Engineer: A phenylalanine on a strand sits at the center of this site, on an HTH LytTR-type domain-containing protein. The binder is a nanobody, numbered sequentially rather than by an antibody scheme.

The target is: MEMKEENFINIEYEDKRFSINSKEVLYIEKQEYEVKIYTENGNYEVGENAPCIRKLMKEENFFKCSNSYIVNLDKCEFYLSNNCIFVNNNFIRILGSERKKKLKKKLEKLYDYED

The starting nanobody is: QVQLQESGGGLEQPGGSLRLSCATSGVTDGVVALGWYRQAPGKQRELVATFLDGGGILYADFVEGRFTISRDNAKNTVYLQMNGLRPEDTAVYYCHAFVIDDEDDSSYNYWGQGTQVTVSS

Predicted starting complex, target first:
């Protein structure tokens, strides 16, 4: 059983291909026309419809905090009473009470989270 | 508009103390975090200490009880008391505010100009 294939995404940027370990992804920022992927070893810009985003979202540890942000829960500290997450020394807003509720339930399942 | 101005940096010996001040203005509704970051040469800017809305305080692990964040709301000033200074505390220290705006789902980071803290070896 090969587990490593589930941990990689392929990124096309400026006509080059990159293979990135999803464990290195910190968070994703959606801008107006582009998506920026922040990783431990560099940042990448991809198109707004890039298939790598859909692949990352299949992994349980990626969570959409708002229309603008997807975070790697393995890399976060959580401040749910303040409606935010802290990742890579940055605060990221959690938008909406339903998303906050879903996040809390997911954290309890994945990490035995207690708040 | 949020404006942040730091003061109080300087040169100290190991084991010494400094008190940093941050004068704030325009800090109104939507402030989620208000506090201090630092950046050493060649390193990523990192959180030191911050107030969180609702009264909580977050300290980075490296603080190890040596620094204390406080505020004087009448003076619109946030302080960082730094005790037990070490050479690895040498950095530019920045006042920081994280602000959300519910009307357009925006969030904003505001930074001061920074104040240098140098701890000799």
């Amino acid at each position: 059983m090969e587990m490593k294939e589930e941990n990689f995404i392929n990124i096309e940027y400026e006509d080059k291909r990159f293979s990135i370990n999803s464990k290195e992804v910190l968070y994703i920022e959606k801008q107006e026309y582009e998506v920026k992927i922040y990783t431990e070893n560099g940042n990448y810009e991809v198109g707004e419809n890039a298939p790598c985003i859909r692949k990352l979202m299949k992994e349980e540890n990626f969570f959409k905090c708002s229309n603008s942000y997807i975070v790697n829960l393995d890399k976060c500290e959580f401040y749910l009473s303040n409606n935010c997450i802290f990742v890579n020394n940055n605060f990221i807003r959690i938008l909406g009470s339903e998303r906050k509720k879903k996040l809390k339930k997911k954290l309890e399942k994945l990490y035995d989270y207690e708040d | 508009q949020v404006q942040l101005q730091e003061s109080g940096g300087g040169l100290e010996q190991p084991g010494g103390s400094l008190r940093l001040s941050c004068a704030t203005s325009g800090v109104t509704d939507g402030v989620v975090a208000l506090g201090w970051y630092r950046q050493a040469p060649g390193k990523q800017r990192e959180l030191v200490a911050t107030f969180l809305d609702g009264g909580g305080i977050l300290y980075a692990d490296f603080v190890e009880g040596r620094f204390t964040i406080s505020r004087d709301n009448a003076k619109n000033t946030v302080y960082l008391q730094m005790n037990g200074l070490r050479p690895e505390d040498t950095a530019v220290y920045y006042c920081h505010a994280f602000v959300i705006d519910d009307e357009d789902d925006s969030s904003y980071n505001y930074w001061g100009q920074g104040t240098q803290v140098t701890v000799s070896s």

How do they meet?

Analyst: All structures and binding effects here are computed, and only experiments could confirm them. The binder's A33, T50, L52 and F98 surround that phenylalanine, target F91. Framework residues Y37 and L47 hydrogen-bond to target N89, while CDR3 residues I100, D101 and D102 engage target R93.

Engineer: What happens with L52Q, F98Y and S106E?

Analyst: Computed binding goes down sharply. In the parent, L52 rests against target Y79 and F91, F98 against F91 and I92, and S106 grazes R93. Glutamine may suit that aromatic patch poorly, but the mutant has no reliable pose to show a cause.

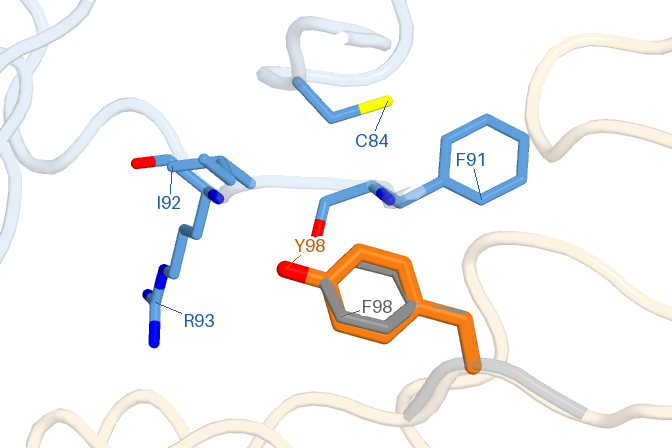
F98Y is shown with the old side chain in gray, the new in orange, and target C84, F91, I92 and R93 in blue. Throughout, dashed lines are the polar contacts of just the one model drawn; a bond that most other predictions lack is treated as absent in the text.

Engineer: And A33L, D53E and D102L?

Analyst: They are predicted to be strongly deleterious. The parent's A33 touches target F91, the D53 backbone bonds to target N82, and D102 pairs with target R93. Leucine could crowd position 33 and cannot form a salt bridge at 102, though the new contacts are uncertain.

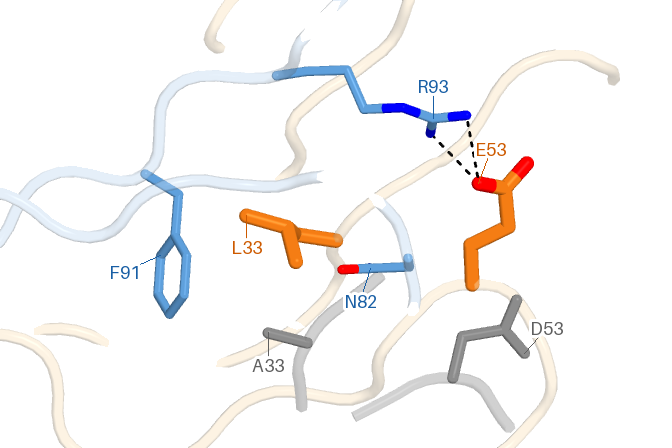
D53E and A33L appear beside target N82, F91 and R93.

Engineer: How about F98R with D101T?

Analyst: This is predicted to impair binding severely. F98 offers target F91 and I92 a nonpolar ring, whereas arginine would bring positive charge near target R93, which the D101 backbone binds. Repulsion is plausible, but the mutant cannot be placed with confidence.

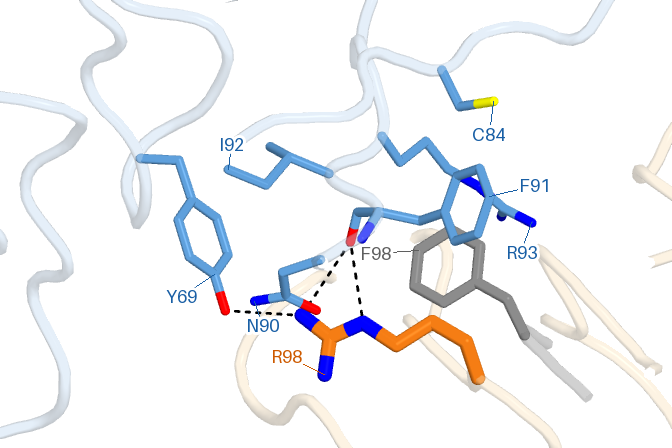
F98R is drawn with target F91, I92 and R93.

Engineer: What do V32I and L58F do?

Analyst: Computed binding falls steeply. The parent's V32 brushes target N82 and C84, and L58 leans on target Y79. Both changes add bulk, but without a dependable pose, crowding is only a guess.

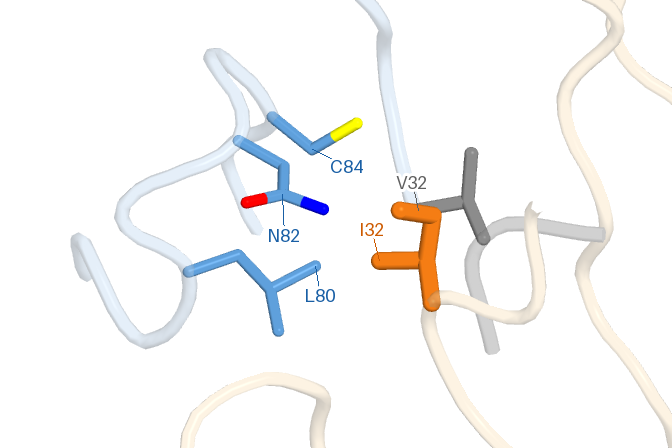
V32I is shown near target L80, N82 and C84.

Engineer: What about L58K with Y108K?

Analyst: This mutant is predicted to bind more tightly and becomes the parent. In CDR2, K58 trades leucine's contact with target Y79 for a salt bridge to E77 and packing on F86. Lysine seems suited here, with a hydrocarbon stem for the ring and a charged tip for the acid. Binder D105 also gains a hydrogen bond to the target G96 backbone. Position 108 makes no lasting contact before or after, although the two changes are not tested separately.

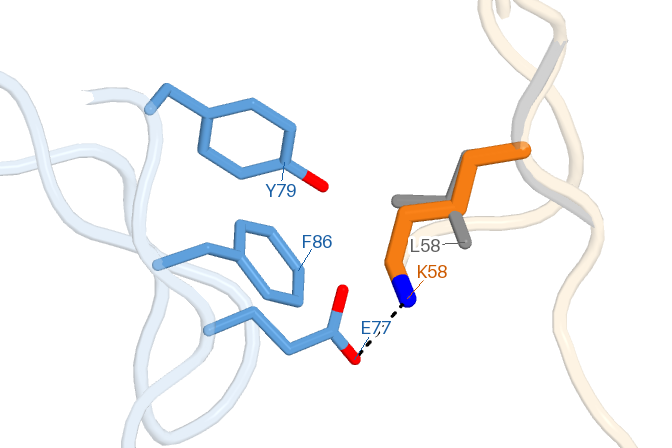
L58K appears with target E77, Y79 and F86.

Engineer: And L52P, K58F and D102S?

Analyst: They are predicted to be highly deleterious, and no trustworthy pose emerges. The changes remove the charges that pair with target E77 and R93, while proline may distort CDR2 where L52 meets target Y79 and F91.

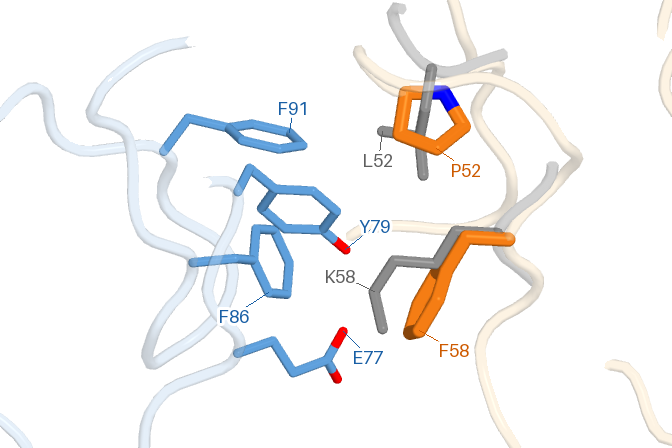
K58F and L52P are drawn with target E77, Y79, F86 and F91.

Engineer: How do D105T, S106V and S107N fare?

Analyst: They are predicted to be neutral, so the parent stays. T105 gives up bonds to target G96 and K100, V106 loses a backbone bond to target R93, and binder D102 loses its salt bridge. However, N107 reaches target Y69 and bonds to the backbone of F91 and R93, perhaps offsetting those losses.

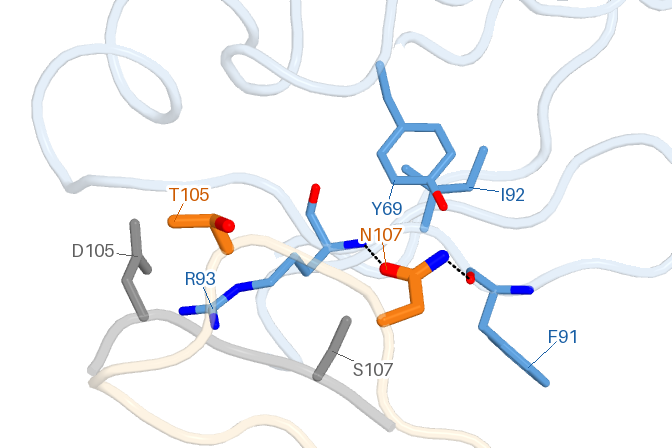
D105T and S107N are shown with target Y69, F91 and R93.

Engineer: What about D53E with S107E?

Analyst: Computed binding goes down. E53 holds target N82 through its backbone instead of its side chain, and E107 lies against target R93 as serine does. Binder D101 loses its bond to R93, and D105 its bonds to target G96 and K100, so the cost may be partly indirect.

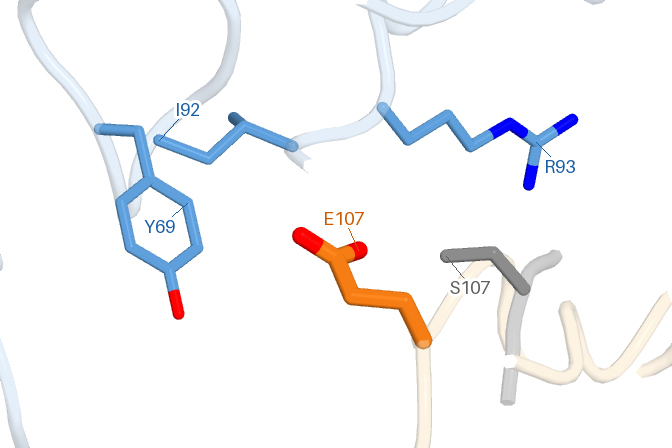
S107E appears beside target Y69, I92 and R93.

Engineer: And D53K with I100V?

Analyst: Predicted binding is about unchanged, and the parent is kept. K53 also switches to a backbone bond with target N82, while V100 retains target R93 but leaves N82. Binder D105 again loses its bonds to target G96 and K100, so that loss alone seems not to decide an outcome.

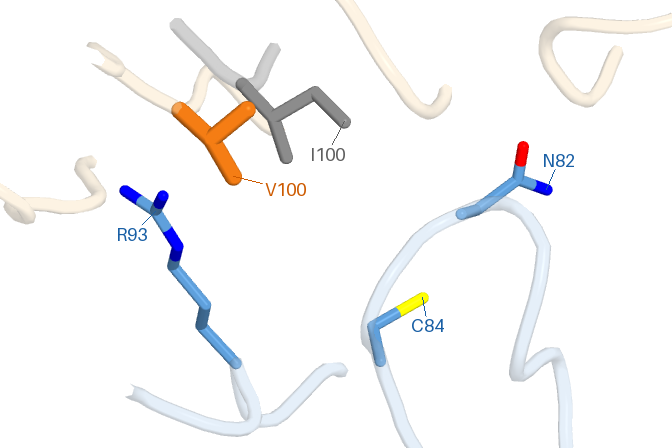
I100V is drawn with target N82, C84 and R93.

Engineer: What comes of D53G, I100S and D102Y?

Analyst: The mutant is predicted to bind more weakly. G53 only skims target N82. S100 adds a hydrogen bond to target R93, but Y102 merely rests on that arginine where aspartate forms a salt bridge, and binder D101 loses its bond there. The new bond apparently cannot cover the losses.

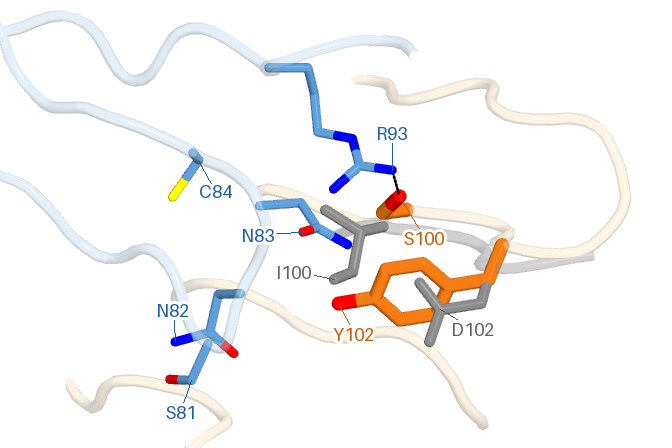
I100S and D102Y are shown near target N82, N83 and R93.

Engineer: How about L52Y and D105E?

Analyst: They are predicted to impair binding. Y52 keeps target Y79 but loses F91. E105 still bonds to target G96 and now touches L95, but no longer pairs with target K100. Either loss could matter.

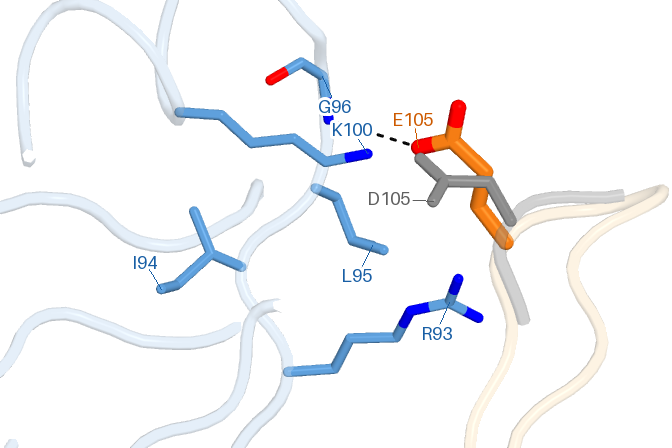
D105E appears with target L95, G96 and K100.

Engineer: And T50V, K58R and H96I?

Analyst: Computed binding drops a long way. Yet V50 sits more fully on target F91, R58 keeps target E77 and F86 while adding a hydrogen bond to Y79, and I96 loses only a faint touch on F91. Those contacts do not explain the result. The binder also shifts and loses bonds to target N82 and G96, which may contribute.

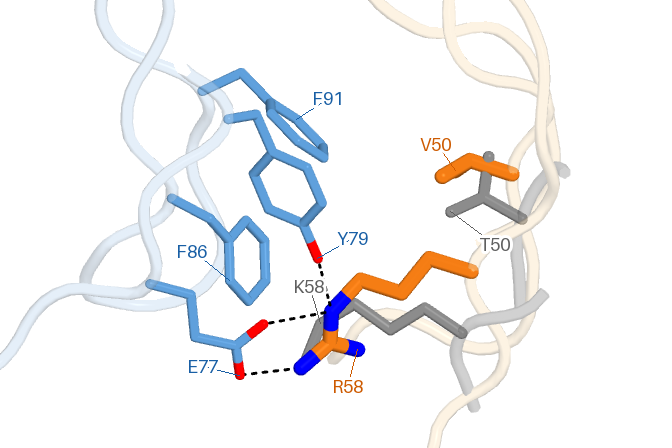
K58R and T50V are drawn with target E77, Y79, F86 and F91.

Engineer: What do L52I and F98L do?

Analyst: They are predicted to weaken binding greatly. Both residues still touch target F91, but I52 exchanges target Y79 for N82, the pose moves, and binder A33 leaves F91. Side-chain shape seems to matter here as well as hydrophobicity.

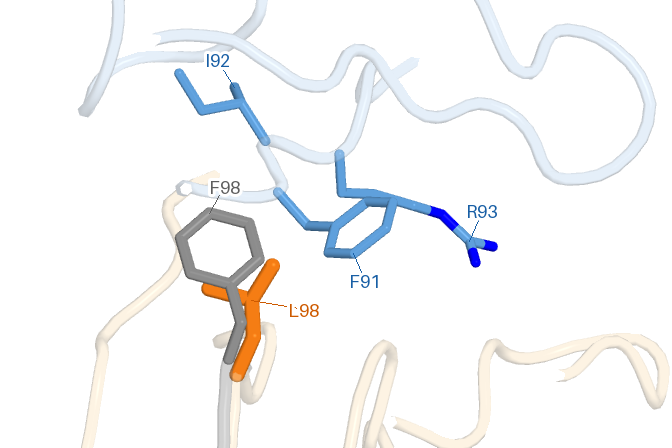
F98L is shown beside target F91, I92 and R93.

Engineer: What about F98Y, I100A and S107E?

Analyst: Computed binding goes up, making this the parent. Y98 keeps target F91, adds I92 and R93, and hydrogen-bonds to the R93 backbone. A100 leaves target N82 but stays on R93. E107 moves off R93 to bond with target S66 and lie against Y69 and L95. The binder settles differently, with its D53 now paired to target R93 and its D102 to target K100. F98Y and S107E each appear in earlier losing mutants, so the benefit probably depends on context, perhaps with alanine making room.

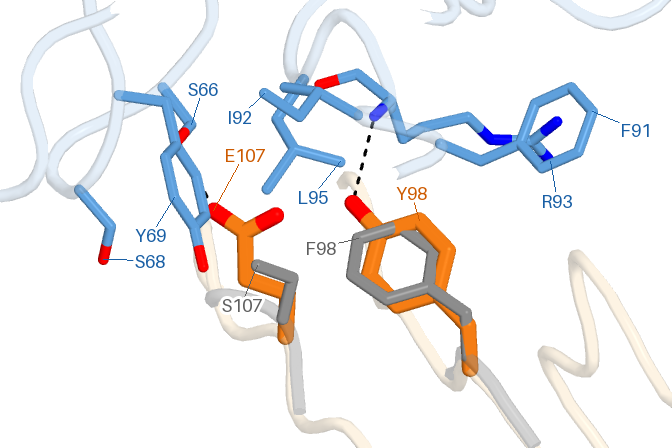
F98Y and S107E appear with target S66, Y69, F91, R93 and L95.

Engineer: And D102E with E107F?

Analyst: The pair is predicted to be strongly deleterious. E102 keeps the charge but loses the salt bridge to target K100, suggesting that length matters. F107 cannot supply glutamate's hydrogen bond, and leaves target S66, Y69 and L95 for R93.

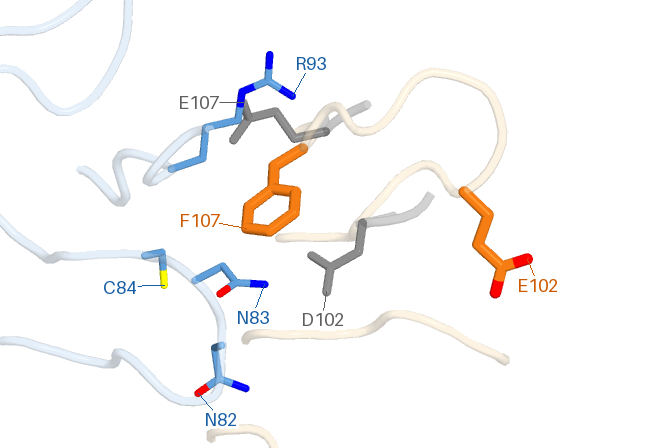
E107F and D102E are drawn near target N82, N83 and R93.

Engineer: How do Y98F and D102N fare?

Analyst: This mutant is predicted to bind far more weakly. Without the hydroxyl, F98 lacks the bond to the target R93 backbone and retains only F91. Uncharged N102 swaps the salt bridge with target K100 for a hydrogen bond to R93. Both lost interactions may help hold the parent's pose.

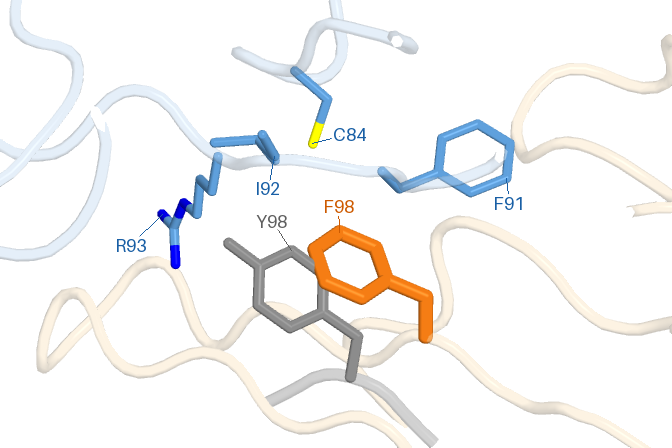
Y98F is shown with target F91, I92 and R93.

Engineer: What about K58L, D102A and D105L?

Analyst: Computed binding goes down heavily. L58 touches target Y79 and F91 but loses E77 and F86. A102 lets go of target K100, and L105 keeps target L95 without aspartate's bonds to N67 and R99. Nonpolar contact apparently cannot replace these charge pairs as a group.

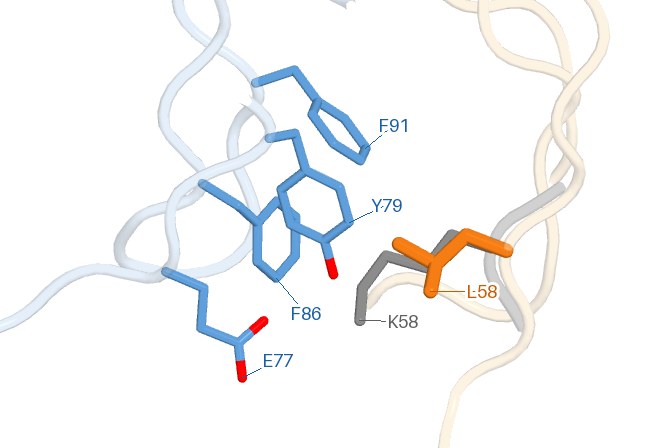
K58L appears beside target E77, Y79, F86 and F91.

Engineer: And D53Q with D102Y?

Analyst: They are predicted to impair binding greatly. The salt bridges to target R93 and K100 disappear, leaving Q53 and Y102 with backbone bonds to target N82 and R93, respectively. The binder moves too, suggesting that these acids together help position it.

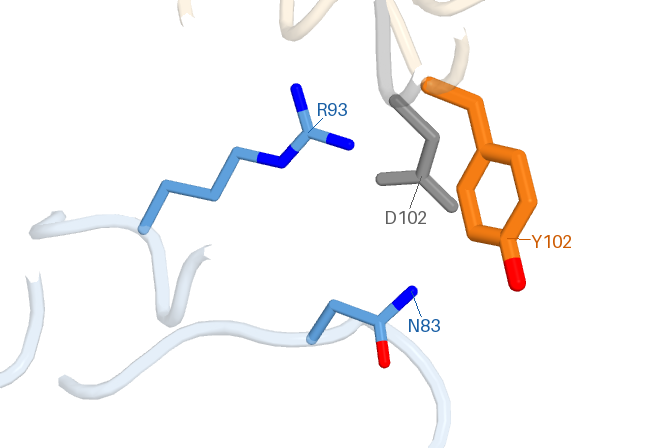
D102Y is drawn with target N83 and R93.

Engineer: What happens with T50V and D53E?

Analyst: They are predicted to be neutral, and the parent stands. V50, similar in shape to threonine, still meets target F91. E53 loses the side-chain bond to target N82 but keeps the backbone bond and the salt bridge to R93, which may be enough.

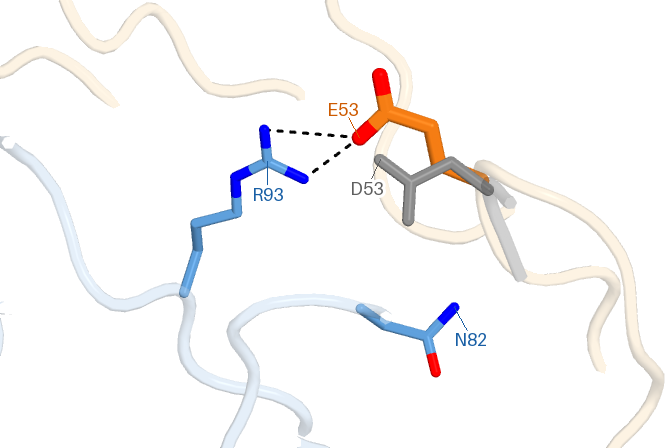
D53E is shown beside target N82 and R93.

Engineer: Which design comes out best overall?

Analyst: The one carrying L58K, F98Y, I100A, S107E and Y108K. It is predicted to bind far more tightly than the start, with a confidently modelled interface.

Its sequence is: QVQLQESGGGLEQPGGSLRLSCATSGVTDGVVALGWYRQAPGKQRELVATFLDGGGIKYADFVEGRFTISRDNAKNTVYLQMNGLRPEDTAVYYCHAYVADDEDDSEKNYWGQGTQVTVSS

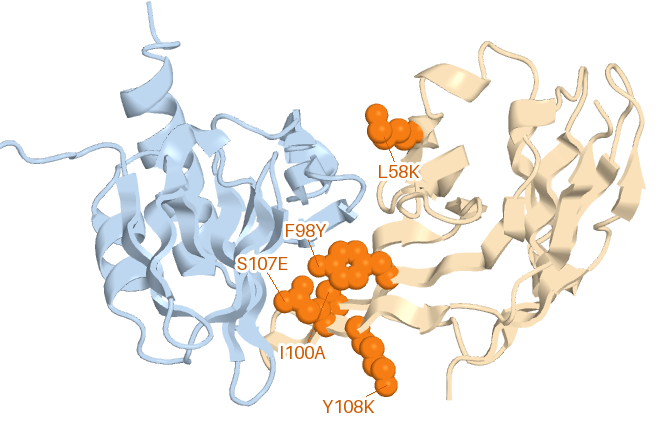
The whole complex shows the target in pale blue and the binder in pale orange, with side chains that differ from the start as orange spheres.

Engineer: So what does this target want from a binder?

Analyst: The predictions favor a closely fitted center ringed by complementary charges. Target F91 is covered by a compact threonine or valine at binder position 50, leucine at 52 and tyrosine at 98, which also bonds to the target R93 backbone. Binder Y37 and L47 hold target N89, and lysine at 58 lies along target Y79 and F86 to reach E77.

The target's basic residues are met by acids: aspartate or glutamate at binder position 53 for R93, and aspartates at 102 and 105 for target K100 and R99. Alanine at binder position 100 and glutamate at 107, facing target S66, are favored in combination with Y98.

The predictions argue against stripping away those charge pairs, replacing binder L52, or putting aromatic rings at 58, 102 or 107. Every mutant combines changes, so each of these single-position preferences remains an inference.